Substitutions in a minibinder against a Rikenellaceae nitroreductase family protein

The surface that this 75-residue helical minibinder covers is mostly loop, mixing tyrosines and serines with charged side chains, many of them basic. It belongs to the target, a nitroreductase family protein from Rikenellaceae. All structures and binding outcomes here are computed predictions, and none comes from an experiment.

Target sequence: MEFKDVMKKRRSTRRYTGQPVEKEKLIRAMELVLRAPSSKNTRSTRLMAVTDLKRAQKLGKLRDYGSSLLEEAGAAIIILGDEEASPMWQTNATIMASYLQLALVDEGLASCWVHVGDYRTLQDDSNSQRSEDYVKELFPEIPANYRVWSVIGVGYADYTPKPLPEYEGPERIIFIE

Starting binder: GFEYLKEMSDEELWKLLEESVEEYRKTGDEEVRKLVLRIIDELLKHIEGEDEFDKLISYMQENKDVVGDMVDPIV

Here is the predicted structure of the unmutated complex.
Amino acid sequence: MEFKDVMKKRRSTRRYTGQPVEKEKLIRAMELVLRAPSSKNTRSTRLMAVTDLKRAQKLGKLRDYGSSLLEEAGAAIIILGDEEASPMWQTNATIMASYLQLALVDEGLASCWVHVGDYRTLQDDSNSQRSEDYVKELFPEIPANYRVWSVIGVGYADYTPKPLPEYEGPERIIFIE
Amino acid sequence: GFEYLKEMSDEELWKLLEESVEEYRKTGDEEVRKLVLRIIDELLKHIEGEDEFDKLISYMQENKDVVGDMVDPIV
Repeated sequence: MEFKDVMKKRRSTRRYTGQPVEKEKLIRAMELVLRAPSSKNTRSTRLMAVTDLKRAQKLGKLRDYGSSLLEEAGAAIIILGDEEASPMWQTNATIMASYLQLALVDEGLASCWVHVGDYRTLQDDSNSQRSEDYVKELFPEIPANYRVWSVIGVGYADYTPKPLPEYEGPERIIFIE
Repeated sequence: GFEYLKEMSDEELWKLLEESVEEYRKTGDEEVRKLVLRIIDELLKHIEGEDEFDKLISYMQENKDVVGDMVDPIV
């Protein structure tokens, strides 16, 4: 696929067919995004692909709002950060996860970013479990020193997205000439 | 749970959302507020274009007293 077409096709897809995602597509996409820039080349970001649908779909409850799309996804990719490897670990994870969404489009897949960060499972209760801890309880495979930054839901879209509006450029692009 | 929401049309979800927001204002019942949040999460799955997204986000912003300080969903 041409790069411009990948950029135009990417959407935050929240409705999936439920078809399992092929492991080979995930491997290809993830291997491409290992080229992502990182602060001081520390490589603080890790990708954990979950193709066990029952376990992946339990991630849908990591928050009471915004995560339920994962309950019907065909896979999930957990974006992990090594906070001790880089003070820029959040930036590094964000860059890699952004590249990942584009690489998934190139494989014919749809995706959506579900943020984890410092969220709680109940957004109105600052004493509720941290969403990161919910994820770690579901996935004890995550080493204790890693932080959970986001979860990328992955699958085949169950609809055709409406066309994007035309680019309006001048308002959001500023030249100093 | 809230599995029955998956069978509802966009119009039915919007009607239920508006009714549930008013019910919470009348009662302060936190179970009603949980329903409000689940309806919004289901409506997010129905969005196929920017106009539908903008409508939902505007509604949430106008009703912060019920939906709380929700973080805008990533588009």

At the outset, the binder's third helix and C-terminal region gather around target Tyr65. Binder Asp41 lies against that ring and hydrogen bonds to target Ser68 and the Gly66 backbone. Further along the binder, Glu48 and Glu52 form salt bridges with target Arg15 and Lys162, respectively. Each mutant is built on, and compared with, the best design so far, called the incumbent. Substitutions always refer to the binder.

The first mutant combines L37Y, D41F and V71I, and predicted binding is reduced. Phenylalanine cannot make the side-chain hydrogen bonds of binder Asp41, which is one plausible cause. The mutant has no reliable placement on the target, however, so its contacts cannot be read.

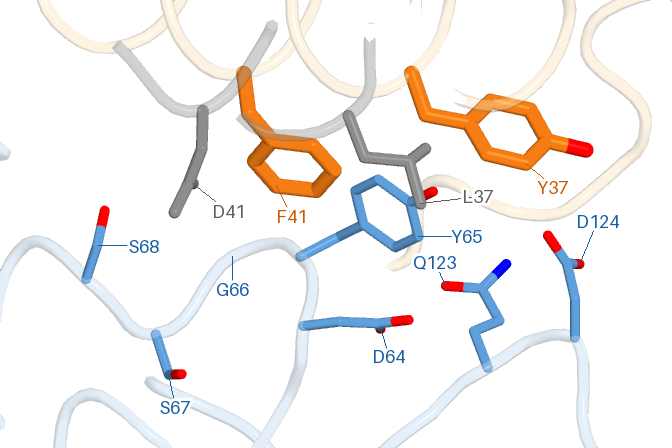
D41F and L37Y near target Asp64, Tyr65, Ser68 and Gln123, with old side chains gray, new ones orange and target residues blue. In every panel, a dashed line is a polar contact in that particular model; some don't hold up in repeat predictions, and the text doesn't count them.

With D41N alone, computed binding goes down. Asparagine hydrogen bonds to the target backbone at Asp64 and Gly66, but gives up the bond to Ser68 and the packing against Tyr65. Since the two side chains are nearly the same size, the carboxylate itself seems to matter.

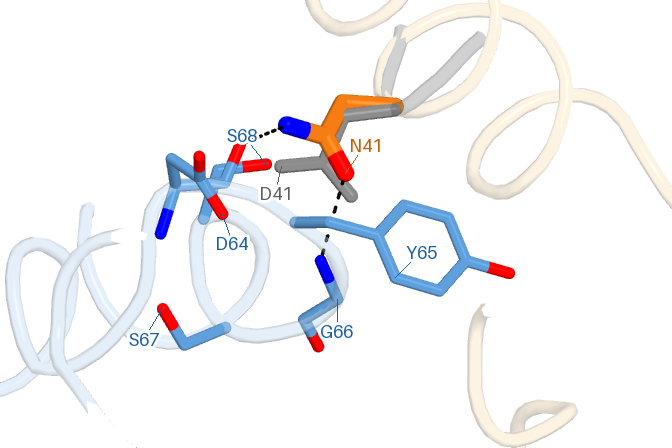
D41N beside the target stretch from Asp64 to Ser68.

R33N leaves predicted binding essentially unchanged. A hydrogen bond replaces the salt bridge to target Asp124, and binder Val75 loses its backbone bond to target Ser12. A neutral polar contact appears adequate here, but the incumbent keeps its arginine.

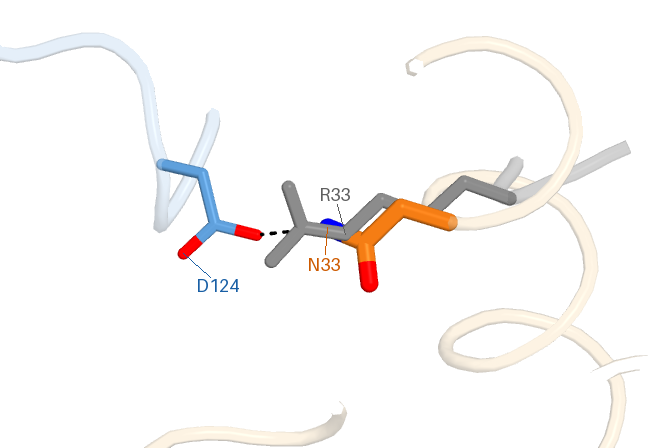
R33N beside target Asp124.

E52P is expected to reduce affinity. The salt bridge to target Lys162 disappears, as do the backbone hydrogen bonds from binder Lys45 to target Arg15 and from binder Glu48 to target Lys162. Proline removes a charge and restricts the backbone, so it may also displace the preceding loop.

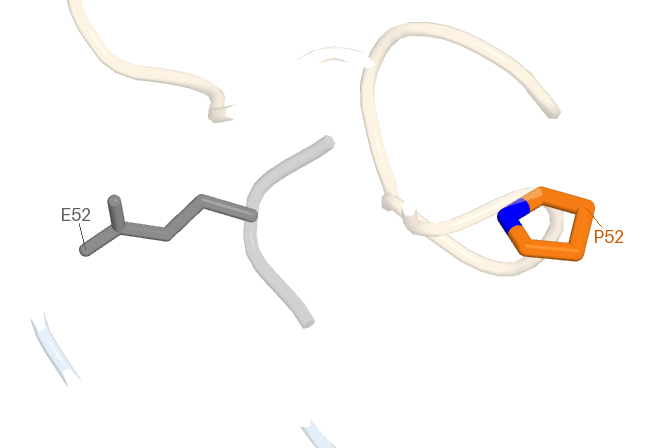
E52P, with the old binder laid onto the new pose and no target residue near enough to draw.

Together, R38Y, D41T and M70L lower computed binding. Replacing binder Arg38 removes a positive charge near target Lys61, but the tyrosine finds no lasting partner. Threonine loses the aspartate's hydrogen bonds, and leucine keeps the methionine's contact with target Tyr65 but not Gln123. Any relief of repulsion is apparently outweighed.

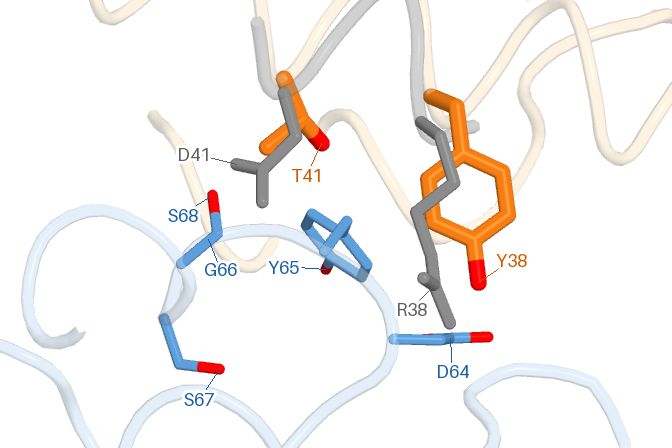
D41T and R38Y, with target Asp64 through Ser68.

For I47P with M70G and V75L, predicted binding is reduced. Proline settles against target Tyr159 and the leucine backbone adds a bond to target Arg10, while glycine gives up the packing on target Tyr65. Binder Lys45 and Glu48 also lose their polar links to target Arg15, so the new contacts may come at the cost of more useful ones.

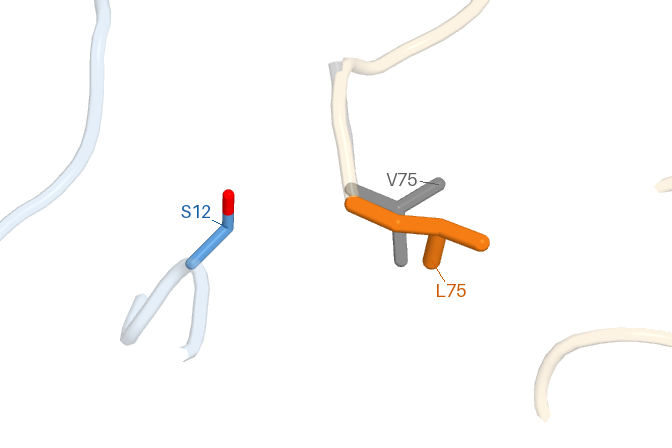
V75L beside target Ser12.

Pairing E52P with V71I sends computed binding down. The same salt bridge and backbone bonds vanish as with E52P alone, and isoleucine only grazes target Tyr65 where valine rested on Tyr119. A new salt bridge from binder Arg38 to target Glu71 does not appear to compensate.

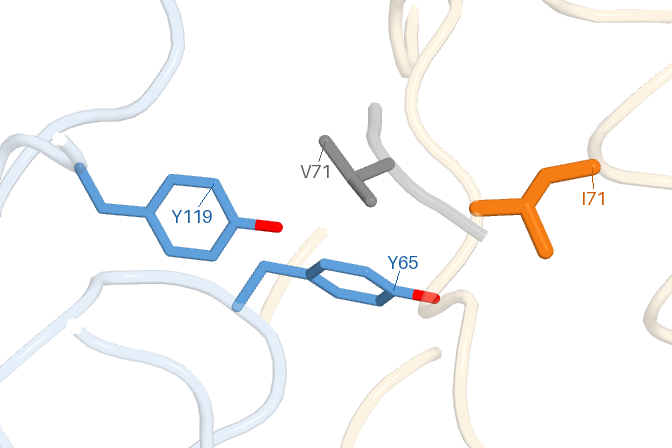
V71I with target Tyr65 and Tyr119.

D41N plus K45E is expected to reduce affinity greatly, and no dependable complex emerges. Binder Lys45 normally lies against target Arg14 and Ser68. The drop exceeds that of D41N alone, suggesting that the charge reversal adds harm, however inviting the nearby target arginines look for a glutamate.

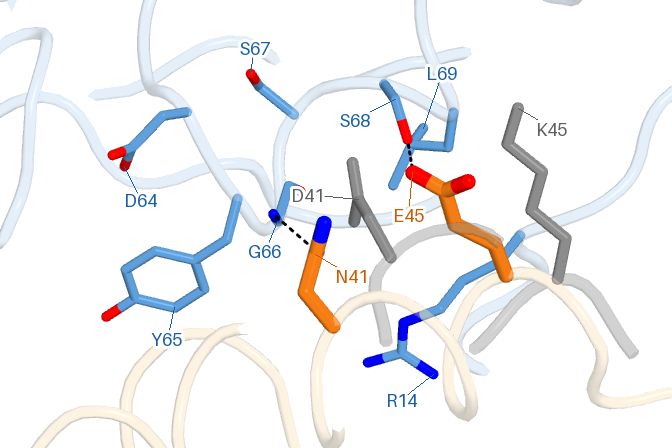
D41N and K45E with target Arg14, Tyr65, Gly66 and Ser68.

Under D41Q, computed binding falls sharply, and the binder's position becomes uncertain. Glutamine is both neutral and longer than aspartate, so it probably fits poorly in the niche by target Gly66 and Ser68.

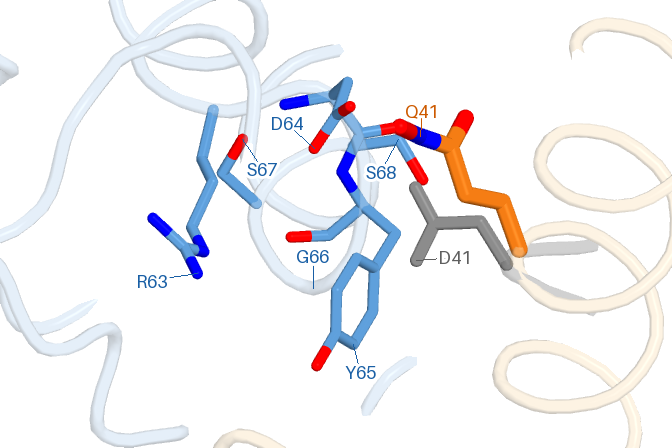
D41Q beside target Arg63 through Ser68.

With D69K, predicted binding is improved. The aspartate has no stable contact, whereas the lysine hydrogen bonds through its backbone to target Gln123, and binder Leu44 gains packing against target Arg14. Because the new bond uses the main chain, the benefit may come from a shift in how this segment sits. This mutant becomes the incumbent.

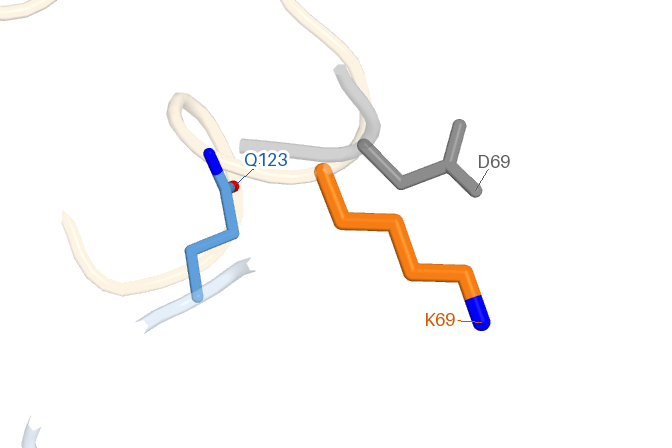
D69K beside target Gln123.

R33L with E48P greatly reduces predicted binding, leaving no trustworthy arrangement to inspect. Neither new side chain can form the old salt bridges, to target Asp124 and Arg15 respectively. Proline also lacks an amide hydrogen and could upset the backbone pairing with target Lys162, though its effect is not isolated.

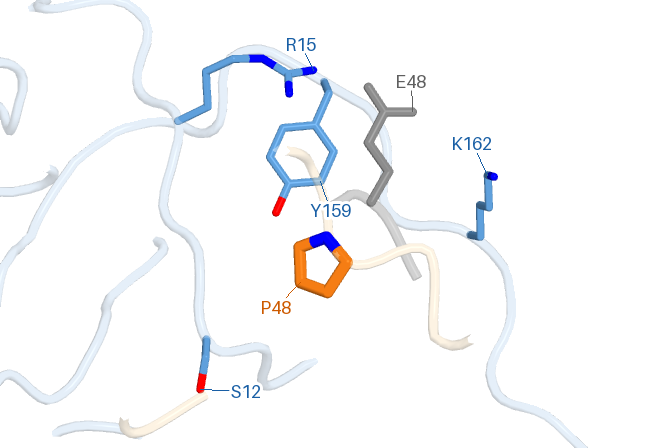
E48P laid onto the earlier design's pose, with target Ser12, Arg15, Tyr159 and Lys162.

M70G with P73D greatly raises computed binding. Glycine trades the methionine's packing for backbone hydrogen bonds to target Arg63 and Tyr65. Where proline only packed, aspartate hydrogen bonds to target Tyr119 and also touches His115. Binder Leu37 and Val67 gain contacts with target Tyr65, as though removing bulk lets the chain close around the ring. M70G also appears in an earlier losing mutant, so credit belongs to the pair, and both join D69K in the incumbent.

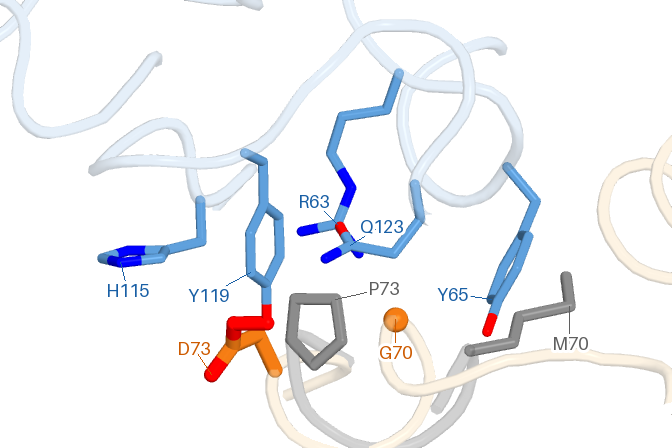
M70G and P73D among target Arg63, Tyr65, His115, Tyr119 and Gln123.

The combination of G68L, D73Y and V75T is expected to reduce affinity by a wide margin. Tyrosine packs against the target but lacks the aspartate's hydrogen bond to target Tyr119, and the binder's terminal residue loses its backbone bonds to target Ser12 and Arg14. Leucine makes only glancing contact, while binder Val67 lets go of target Tyr65. Added bulk plausibly disrupts the close fit.

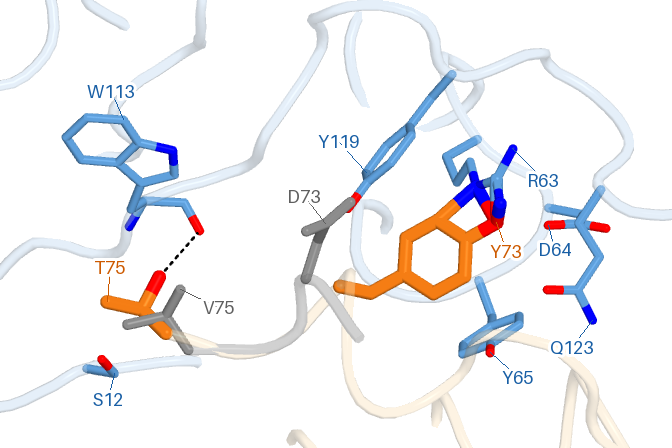
D73Y and V75T with target Ser12, Tyr65, Trp113, Tyr119 and Gln123.

Computed binding drops steeply with E48Q and V67T. Glutamine preserves the backbone pairing with target Lys162 but loses the salt bridge to Arg15. Threonine, though shaped like valine, retains neither the packing nor the backbone bond with target Tyr65. Either loss could be responsible.

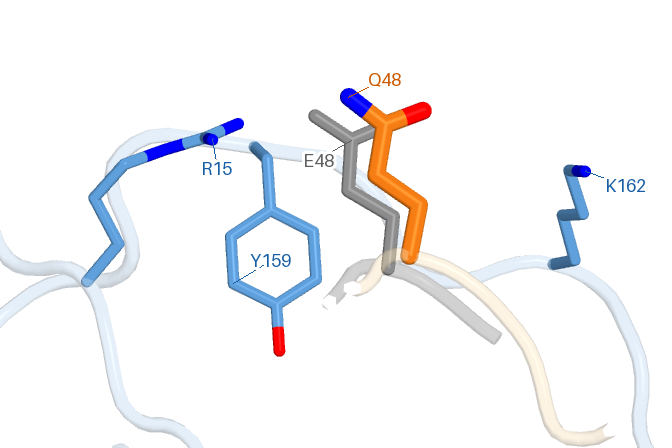
E48Q with target Arg15, Tyr159 and Lys162.

When E48D and E50D shorten two acidic side chains, predicted binding is reduced. Binder Asp48 still bonds to target Lys162 but makes no salt bridge to Arg15, and binder Asp50 keeps target Pro165 while losing Leu164. Reach seems to matter as well as charge.

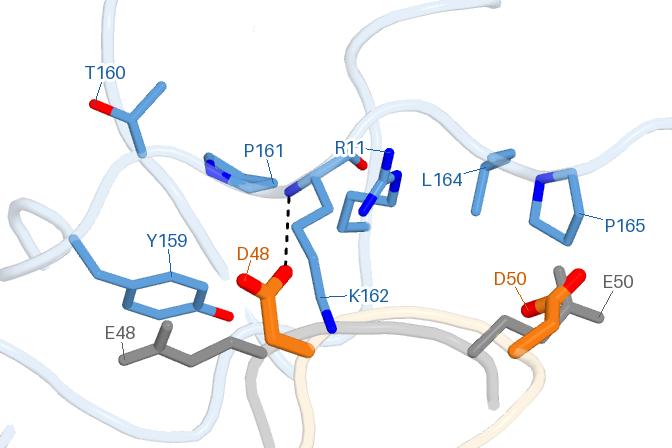
E48D and E50D along target Tyr159, Pro161, Lys162, Leu164 and Pro165.

E50Q alone makes no appreciable difference to computed binding and is not retained. Glutamine stays against target Pro165 and leaves Leu164, suggesting that neither the charge nor that second contact is essential.

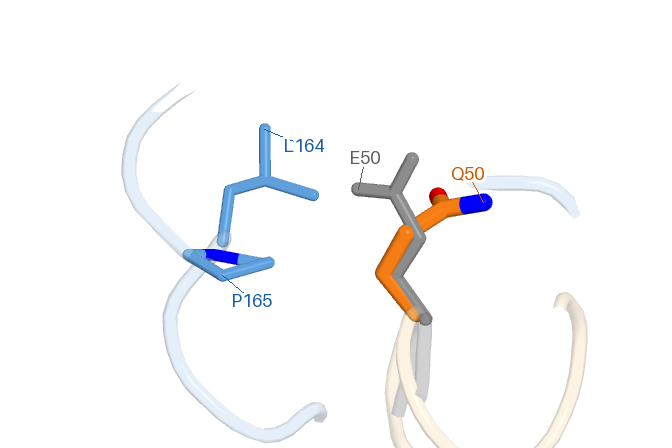
E50Q beside target Leu164 and Pro165.

I40V, H46R and E50Q together are expected to enhance affinity. Their own contacts hardly explain why: valine rests on target Tyr65 as isoleucine did, arginine merely brushes target Arg15 as histidine did, and glutamine behaves as before. Elsewhere, binder Lys45 gains packing and a hydrogen bond with target Ser68, and the backbone of binder Gly68 bonds to target Tyr65. Since E50Q alone is neutral, one or both of its companions probably contribute. All three are carried forward.

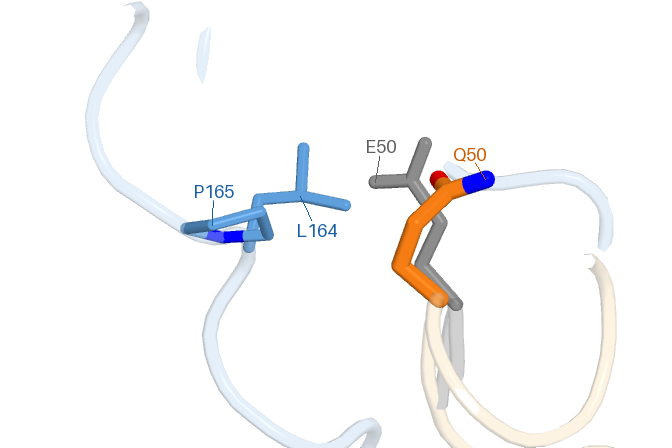
The E50Q site of this mutant, with target Leu164 and Pro165.

With R33K and V71D, predicted binding is greatly reduced, and the binder cannot be placed with confidence. Lysine keeps the charge that pairs with target Asp124, at a position that earlier tolerates asparagine. Suspicion therefore falls on V71D, which puts a charge where the binder backbone bonds to target Tyr65.

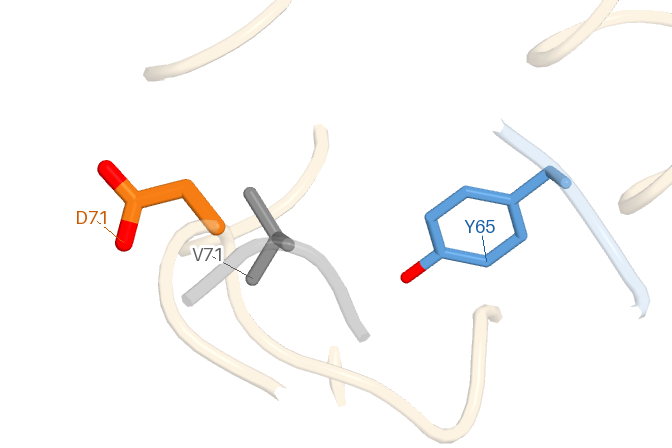
V71D laid onto the earlier design's pose, beside target Tyr65.

The best design overall carries I40V, H46R, E50Q, D69K, M70G and P73D. Its interface is modelled with confidence, and its predicted binding is much improved over the start.

Final binder: GFEYLKEMSDEELWKLLEESVEEYRKTGDEEVRKLVLRIVDELLKRIEGQDEFDKLISYMQENKDVVGKGVDDIV

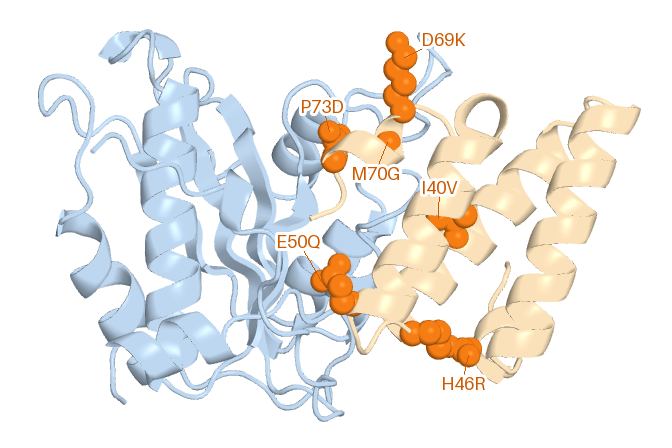
The whole final complex, with the target pale blue, the binder pale orange and side chains that differ from the start as orange spheres.

The predictions favor a binder that surrounds target Tyr65, with hydrophobic side chains at binder positions 37, 40, 60 and 74 and backbone hydrogen bonds from Val67, Gly68, Gly70 and Val71. They favor Lys69 and the pairing of Gly70 with Asp73, whose carboxylate ends up in a salt bridge with target Arg63. Binder position 41 does best as aspartate, facing target Gly66 and Ser68, with lysine a helical turn away at 45. Glutamates at binder positions 48 and 52 reach target Arg15 and Lys162, while positions 33 and 50 accept a neutral amide.

The changes to avoid, on these predictions, are replacing binder Asp41 and placing proline at 52. On the weaker evidence of combined substitutions, they also disfavor altering Glu48, reversing the charge at 45, adding bulk at 68 and 73, and putting polar side chains at 67 or 71.